# Fitting a helical minibinder to a head-tail adaptor protein

A surface built mostly from β-strands poses a mixed chemical problem. Exposed backbone groups and charged side chains lie beside hydrophobic patches, so a binder must cover the oily parts without stranding the polar ones. Here the target is a head-tail adaptor protein from Alphaproteobacteria, possibly a single domain of it, and the binder has 71 residues. All structures and outcomes are computed, so any effect on binding is a model's plausible guess rather than a measurement.

Target sequence: MRAGKLDRLITIEEGKEVIDGHGGVTFVWSKFADLRAQIVQASTEEFIRAYGALDETIIIFRTHYIDGVATSHRVVFQGEPFNVKELKEIGRRVGLEIRCVRQA

Starting binder: SKLIELYEFFQKIVNGDVDEVTEEDVERILRMFRQLSSEERRIAIKLVKEIARLLPDEPFFKRMLKKLEAQ

Computed backbone of the complex, before any changes:
């Protein structure tokens, strides 16, 4: 992690399908972890593709390593949910990059 | 390109890697915006809007957006 002047607080949430009393299915998010993260720069190709062609907001968080994070999770930052698109382990259990896009 | 230069500078502000944004920096940024194509300008303005929304405690992006809308 760059000598970060700004660490940001994020919450990783796990989704679970729950069957209600009428046989319906609802989706519930619960806390998986709270992490400190640095926002890191997307590649120029990613930036142009996301904001130009796809009209998406991309944000990439770099954190210390934590087991069990998956693309089925979401990240809440500043009270807003972001879908996890990709995860990359940094080193051997040293860090994690979480590529996110704004949840519609 | 000027779009990529803008993106890189904005990310430095987001990460706290810029100690001070001078009036000379602001003038340079505005000049870069004027050199963008219509599509590049659309992308850059969207970026500024999203950063201003996500980082309300950083006043630079809201002020930049205001200057751009006054053009």
């Amino acid at each position: 992690m760059r000598a970060g002047k700004l660490d940001r607080l994020i919450t990783i949430e796990e989704g679970k399908e729950v069957i209600d009393g009428h046989g319906g299915v609802t989706f519930v998010w619960s806390k998986f972890a709270d992490l400190r993260a640095q926002i890191v720069q997307a590649s120029t190709e990613e930036f142009i593709r996301a904001y130009g062609a796809l009209d998406e907001t991309i944000i990439i968080f770099r954190t210390h390593y934590i087991d069990g994070v998956a693309t089925s999770h979401r990240v809440v930052f500043q009270g807003e949910p972001f879908n996890v698109k990709e995860l990359k382990e940094i080193g051997r259990r040293v860090g994690l990059e979480i590529r996110c896009v704004r949840q519609a | 390109s000027k779009l990529i230069e803008l993106y890189e500078f904005f990310q430095k502000i987001v990460n706290g890697d810029v100690d001070e944004v001078t009036e000379e920096d602001v003038e340079r940024i505005l000049r870069m915006f004027r050199q963008l194509s219509s599509e590049e300008r659309r992308i850059a303005i969207k970026l500024v809007k999203e950063i201003a929304r996500l980082l309300p405690d950083e006043p630079f992006f809201k002020r930049m957006l205001k200057k751009l809308e006054a053009q």

The binder initially engages through helices 1 and 3. Its L3, Y7, I43 and L47 gather around target F47, while its K46, E50 and R53 form salt bridges with target D55, R102 and E80, respectively. Every edit below is to the binder, and each variant is built from and compared with the best design so far.

## Variant 1

D17→V + I43→Y + L55→Q is far inferior by the score. No reliable pose emerges, so the new contacts are unknown. Binder I43, in helix 3, originally rests against target F47, Y51 and G52, where tyrosine may be too bulky. In the loops, glutamine replaces a leucine lying against target R8, and valine replaces an aspartate that only grazes target K5.

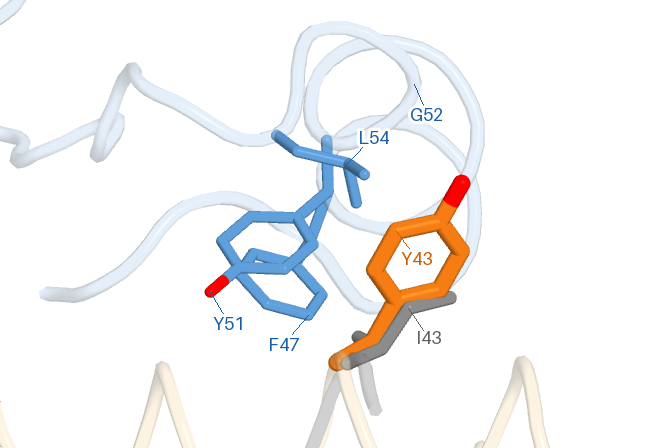
I43→Y near target F47, Y51 and G52, with the old side chain gray, the new one orange and target residues blue. Here and below, any dashes link polar atoms that lie close in one sampled model; the text goes by what most predictions agree on, which may be fewer bonds.

## Variant 2

D19→Y + E50→R + L54→I also proves far inferior, and its placement is uncertain. Binder E50 hydrogen-bonds to target T57 and pairs with target R102, so arginine plausibly turns attraction into repulsion. Isoleucine also reshapes a side chain lying on target E80 and F82. Binder D19 has no steady contact to lose.

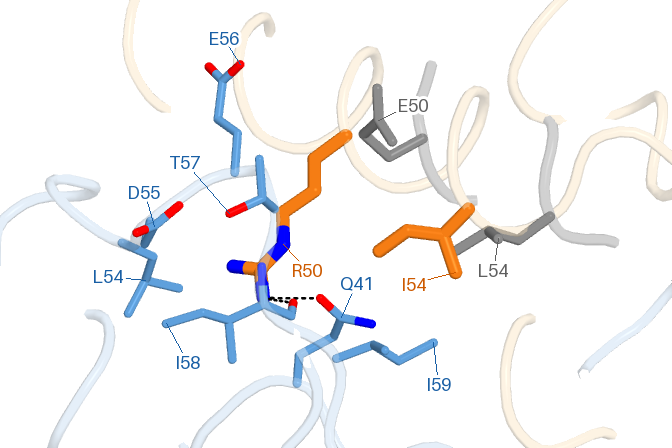
E50→R and L54→I, with target Q41, D55, T57 and I59.

## Variant 3

By the score, L6→I + N15→R + V18→I is superior, and all three edits carry forward. In helix 1, position 15 trades a hydrogen bond to the backbone of target I39 for one to target Q41, perhaps helped by arginine's reach. Binder L54 also gains packing on target F77. Neither new isoleucine steadily touches the target, although either could contribute through the binder's fold.

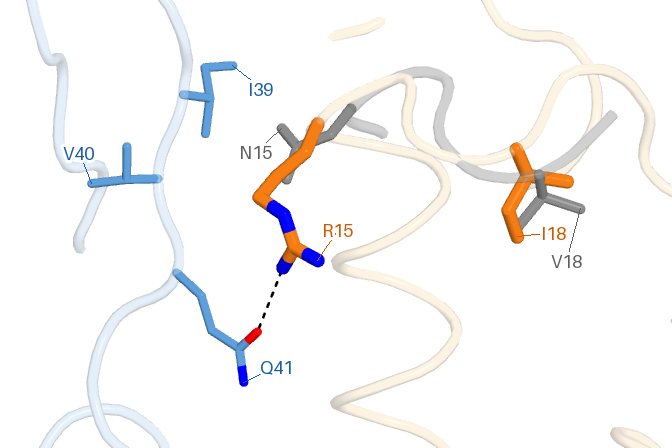
N15→R and V18→I, with target I39, V40 and Q41.

## Variant 4

R15→E + L47→A + L54→F gives a far inferior design with no dependable pose. Alanine removes most of a side chain that covers target F47 and Y51. Phenylalanine may crowd target F77, E80 and F82, and glutamate cannot donate a hydrogen bond to target Q41 as arginine can.

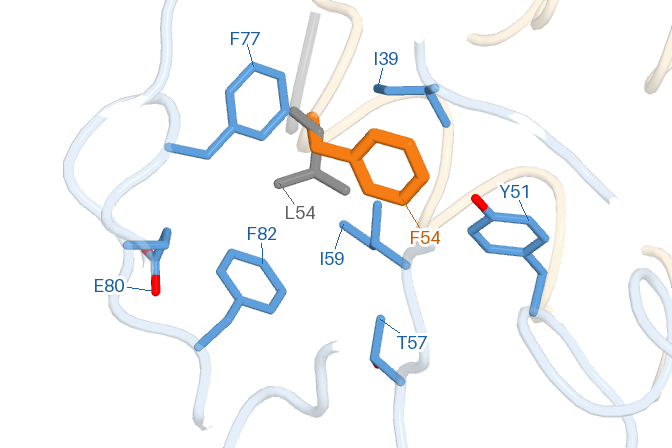
L54→F, with target F77, E80 and F82.

## Variant 5

E39→R + I43→L + I51→L is superior by the score and becomes the best design so far. The pose shifts: binder L43 leaves target F47 and G52 for E46, while binder L51 gains packing on target A42. The new arginine only brushes target A50 and Y51.

In helix 1, L3 and I4 now meet target Y51, and I4 leaves target T44. Binder Y7 gives up target Q41 and its backbone hydrogen bond to target A42, settling on target S43. Leucine's different branching may suit this seating, but no edit is isolated.

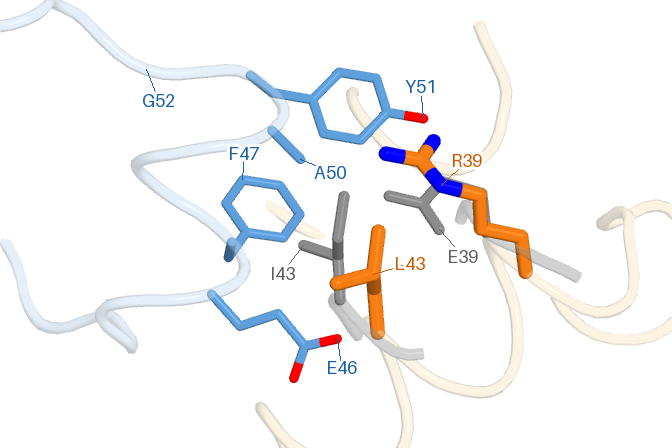
I43→L and E39→R, with target E46, F47, A50 and Y51.

## Variant 6

The score rates L43→Q + P56→A + D57→N far inferior. Glutamine retains only glancing contact with target E46 and F47. In the loop, alanine loosens proline's packing on target Q78, and neutral asparagine loses aspartate's salt bridge to target R8. Binder Q11 also stops packing on target Q41. These losses probably add up.

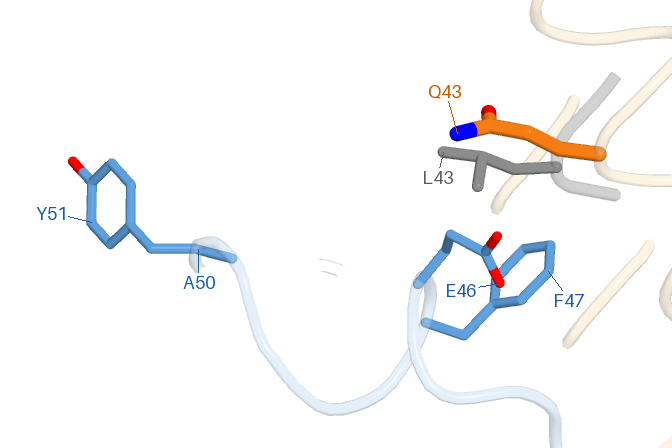
L43→Q, with target E46, F47, A50 and Y51.

## Variant 7

With L43→F + L51→Q + L55→I, the result is far inferior and the pose unresolved. As with tyrosine earlier, a ring at position 43 may not fit. Glutamine puts a polar amide where leucine covers the methyl group of target A42, and isoleucine alters a light touch on target R8, I39 and F77.

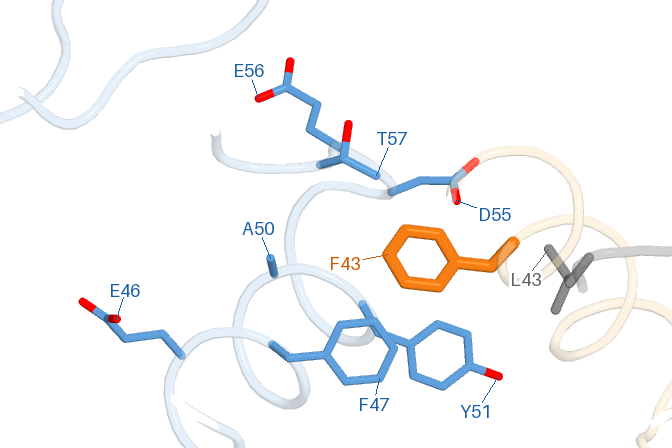
L43→F, with target E46, F47, D55 and T57.

## Variant 8

V14→L + L43→A + R53→Q is inferior by the score. Binder L14 extends beyond target I39 to V40, Q41 and A42, but alanine at 43 scarcely reaches target E46. Glutamine at 53 loses the salt bridge to target E80, and binder Y7 leaves target S43. The broader packing apparently fails to repay these losses, or is itself a poor fit.

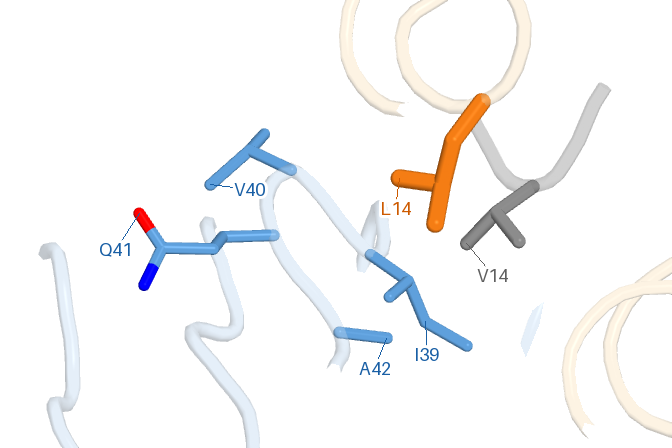
V14→L, with target I39, V40, Q41 and A42.

## Variant 9

L3→I + R15→K + E50→D comes out far inferior. Binder I3 still packs on target F47 and Y51, and binder K15 keeps the contacts with target Q38 and V40. The shorter D50, however, loses the salt bridge to target R102 and sits near the like charge of target E46, suggesting that length matters as well as charge. Packing between binder Q11 and target Q41 also disappears.

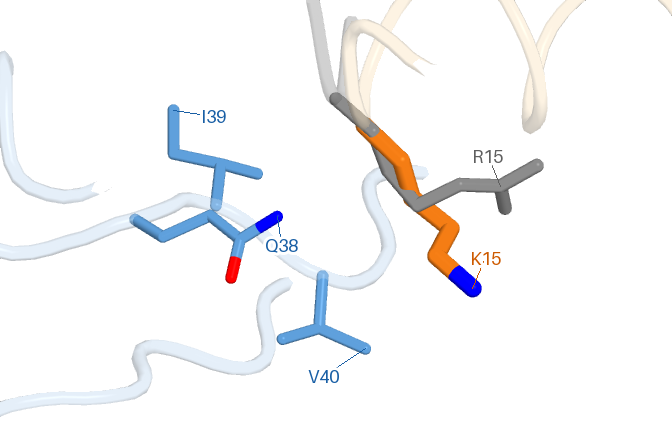
R15→K, with target Q38, I39 and V40.

## Variant 10

For L3→V + L54→A + L55→Y, the score is far inferior, and no credible pose is found. Valine shortens a side chain resting on target F47 and Y51. Binder L54 and L55 touch the region around target F77 only lightly, yet shrinking one and enlarging the other could disturb that fit or the binder's own packing.

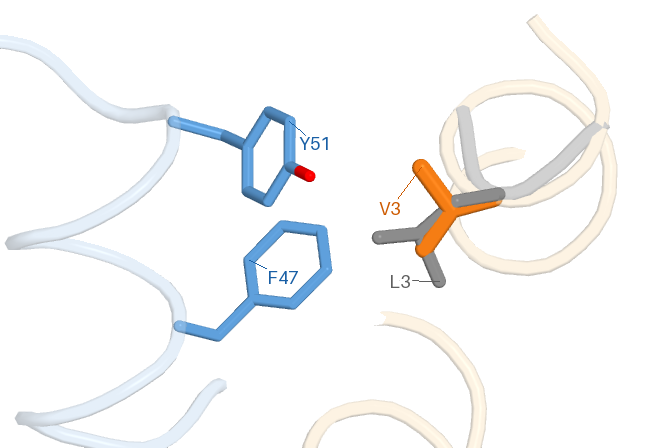
L3→V laid onto the earlier design's pose, with target F47 and Y51.

## Variant 11

R15→N + E40→T + R53→Y is far inferior by the score. The pose moves, and the restored asparagine only skims target Q38 and I39, losing arginine's packing on target V40. Binder Y53 packs against and hydrogen-bonds to target E80, but a neutral ring cannot reproduce the salt bridge. Threonine at 40 drops a marginal contact with target Y51.

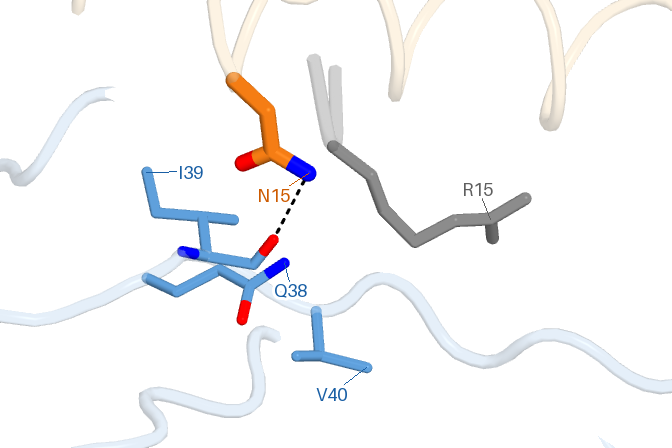
R15→N, with target Q38, I39 and V40.

## Variant 12

The combination Y7→I + L47→S + L55→E scores as far inferior and has no trustworthy pose. Binder Y7 and L47 both lie on target S43 and F47, so shrinking them together probably leaves this patch poorly covered. Glutamate at 55 also brings a charge to a position near the nonpolar target residues I39 and F77.

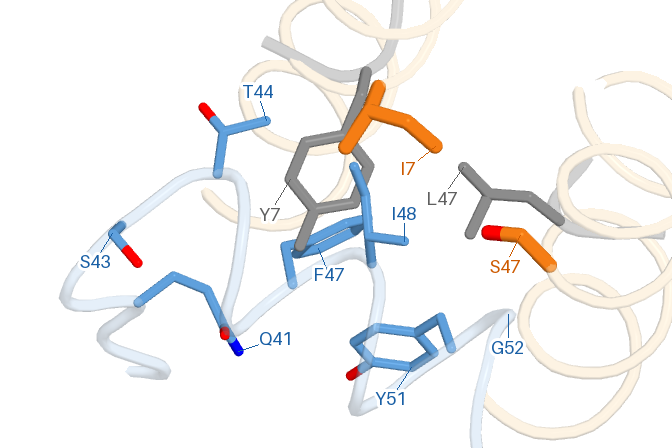
Y7→I and L47→S, with target S43, T44 and F47.

## Variant 13

V14→Q + L47→K + E50→Y is likewise far inferior, with the binder's position undetermined. Polar or charged groups replace the hydrocarbon that packs on target I39 and F47, and tyrosine removes the charge that pairs with target R102. Any of these could be responsible.

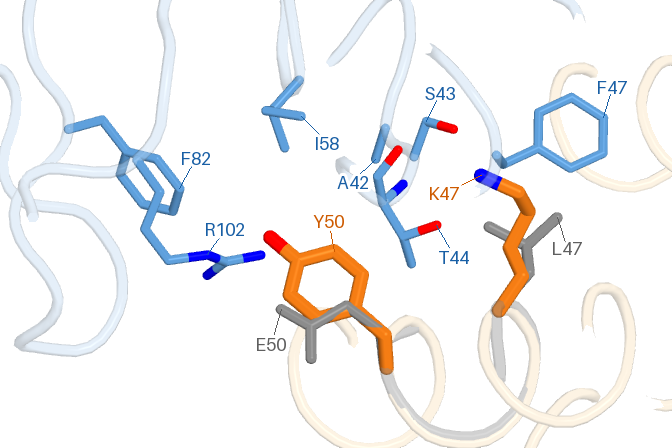
E50→Y and L47→K laid onto the earlier design's pose, with target S43, T44, F47 and R102.

## Variant 14

Q11→N + D17→E + S38→P is superior by the score, and these edits are retained. The shorter N11 preserves both packing on target Q41 and a hydrogen bond to the backbone of target A42. Binder E17 loses aspartate's salt bridge to target K5, and P38, at the start of helix 3, has no steady target contact.

The gain may come from an accompanying shift in pose. Binder Y7 now hydrogen-bonds to target T44, binder R15 bonds to the backbone of target V40, and binder R39 packs on target E46. Meanwhile, binder L3 and I4 release target Y51, and L3 also leaves target F47.

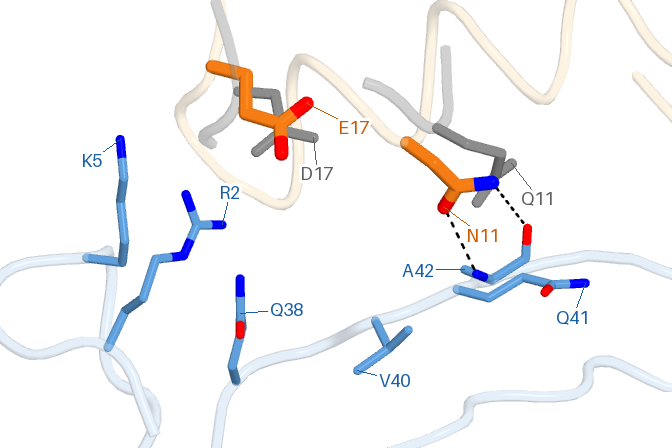
Q11→N and D17→E, with target K5, Q41 and A42.

## Variant 15

By the score, L3→F + D19→E + K49→R is far inferior. Phenylalanine regains target F47 and Y51, while positions 19 and 49 still have no steady target contact. As the pose shifts, binder Y7 loses its hydrogen bond to target T44, and binder R39 loses its packing and salt bridge with target E46. Reaching the aromatic pair may pull the binder from a more favorable seat.

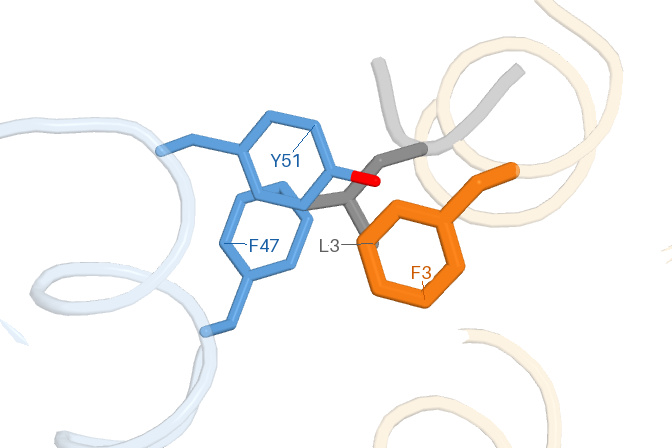
L3→F, with target F47 and Y51.

## Variant 16

E17→M + E50→A + R53→E yields a far inferior design. Binder A50 gives up target T57 and R102, and binder E53 no longer pairs with target E80, whose charge it now shares. M17 makes no steady contact. Binder L3 and I4 return to target Y51, while the links from binder Y7 to target T44 and binder R39 to target E46 break. The two salt bridges probably help hold the pose.

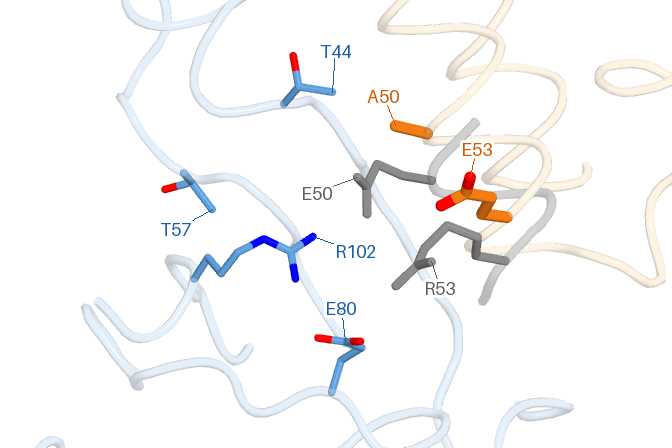
E50→A and R53→E, with target T44, T57, E80 and R102.

## Variant 17

N11→Q + V14→A + R39→K is far inferior by the score. Glutamine keeps the backbone bond to target A42 but not the packing on target Q41, and alanine hardly reaches target I39. Lysine, though still positive, loses target E46. In the shifted pose, binder R42 loses its salt bridges to target E46 and D55, and binder Y7 its bond to target T44. Small substitutions seem able to unsettle a whole network.

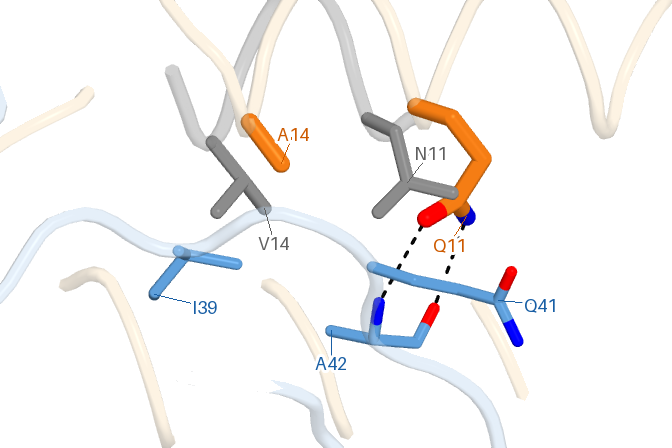
N11→Q and V14→A, with target I39, Q41 and A42.

## Variant 18

The score places Y7→F + L51→H + R53→Y as far inferior, and no convincing pose results. Phenylalanine lacks the hydroxyl available to bond with target T44, histidine puts a polar ring where leucine meets target A42, and tyrosine removes the charge facing target E80. Their separate costs are unknown.

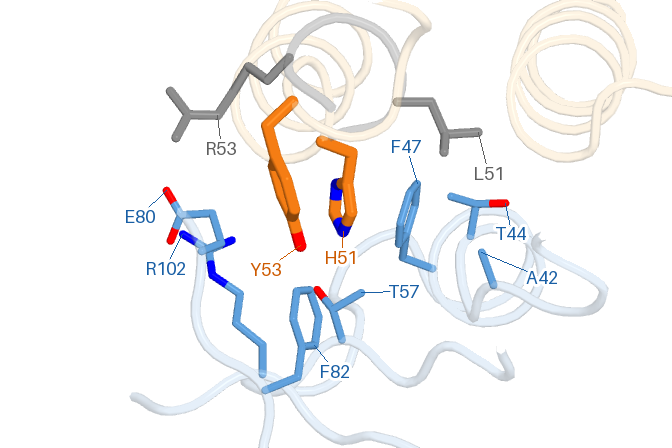
R53→Y and L51→H, with target A42, T44, E80 and R102.

## What this target wants

The best design overall is variant 14, which also carries the edits of variants 3 and 5. It is far superior to the start by the score, and its interface is predicted with confidence.

Final binder: SKLIEIYEFFNKIVRGEIDEVTEEDVERILRMFRQLSPRERRLAIKLVKELARLLPDEPFFKRMLKKLEAQ

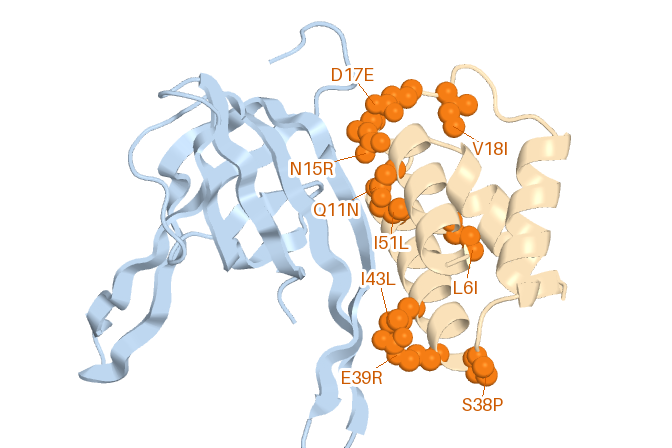
The whole final complex, target pale blue and binder pale orange, with side chains that differ from the start as orange spheres.

Because edits always came in groups, preferences at single positions remain inferences. On helix 1, the predictions favor a hydroxyl-bearing Y7 for target T44, a short amide at 11 for target Q41 and the A42 backbone, a compact V14 for target I39, and a long R15 for target V40.

On helix 3 and the following loop, they favor leucines: L43 and L47 along the target strand from A42 to E46, L51 on target A42, and L54 and L55 around target F77. Complementary charges surround these. Binder R39 and R42 pair with target E46, R42 also with target D55, a full-length E50 with target R102, and R53 with target E80.

The predictions disfavor replacing those leucines with rings, polar groups or much smaller side chains, and shortening, neutralizing or reversing the paired charges. They also argue against seeking extra packing on target F47 and Y51 at the expense of the polar contacts with target T44 and E46.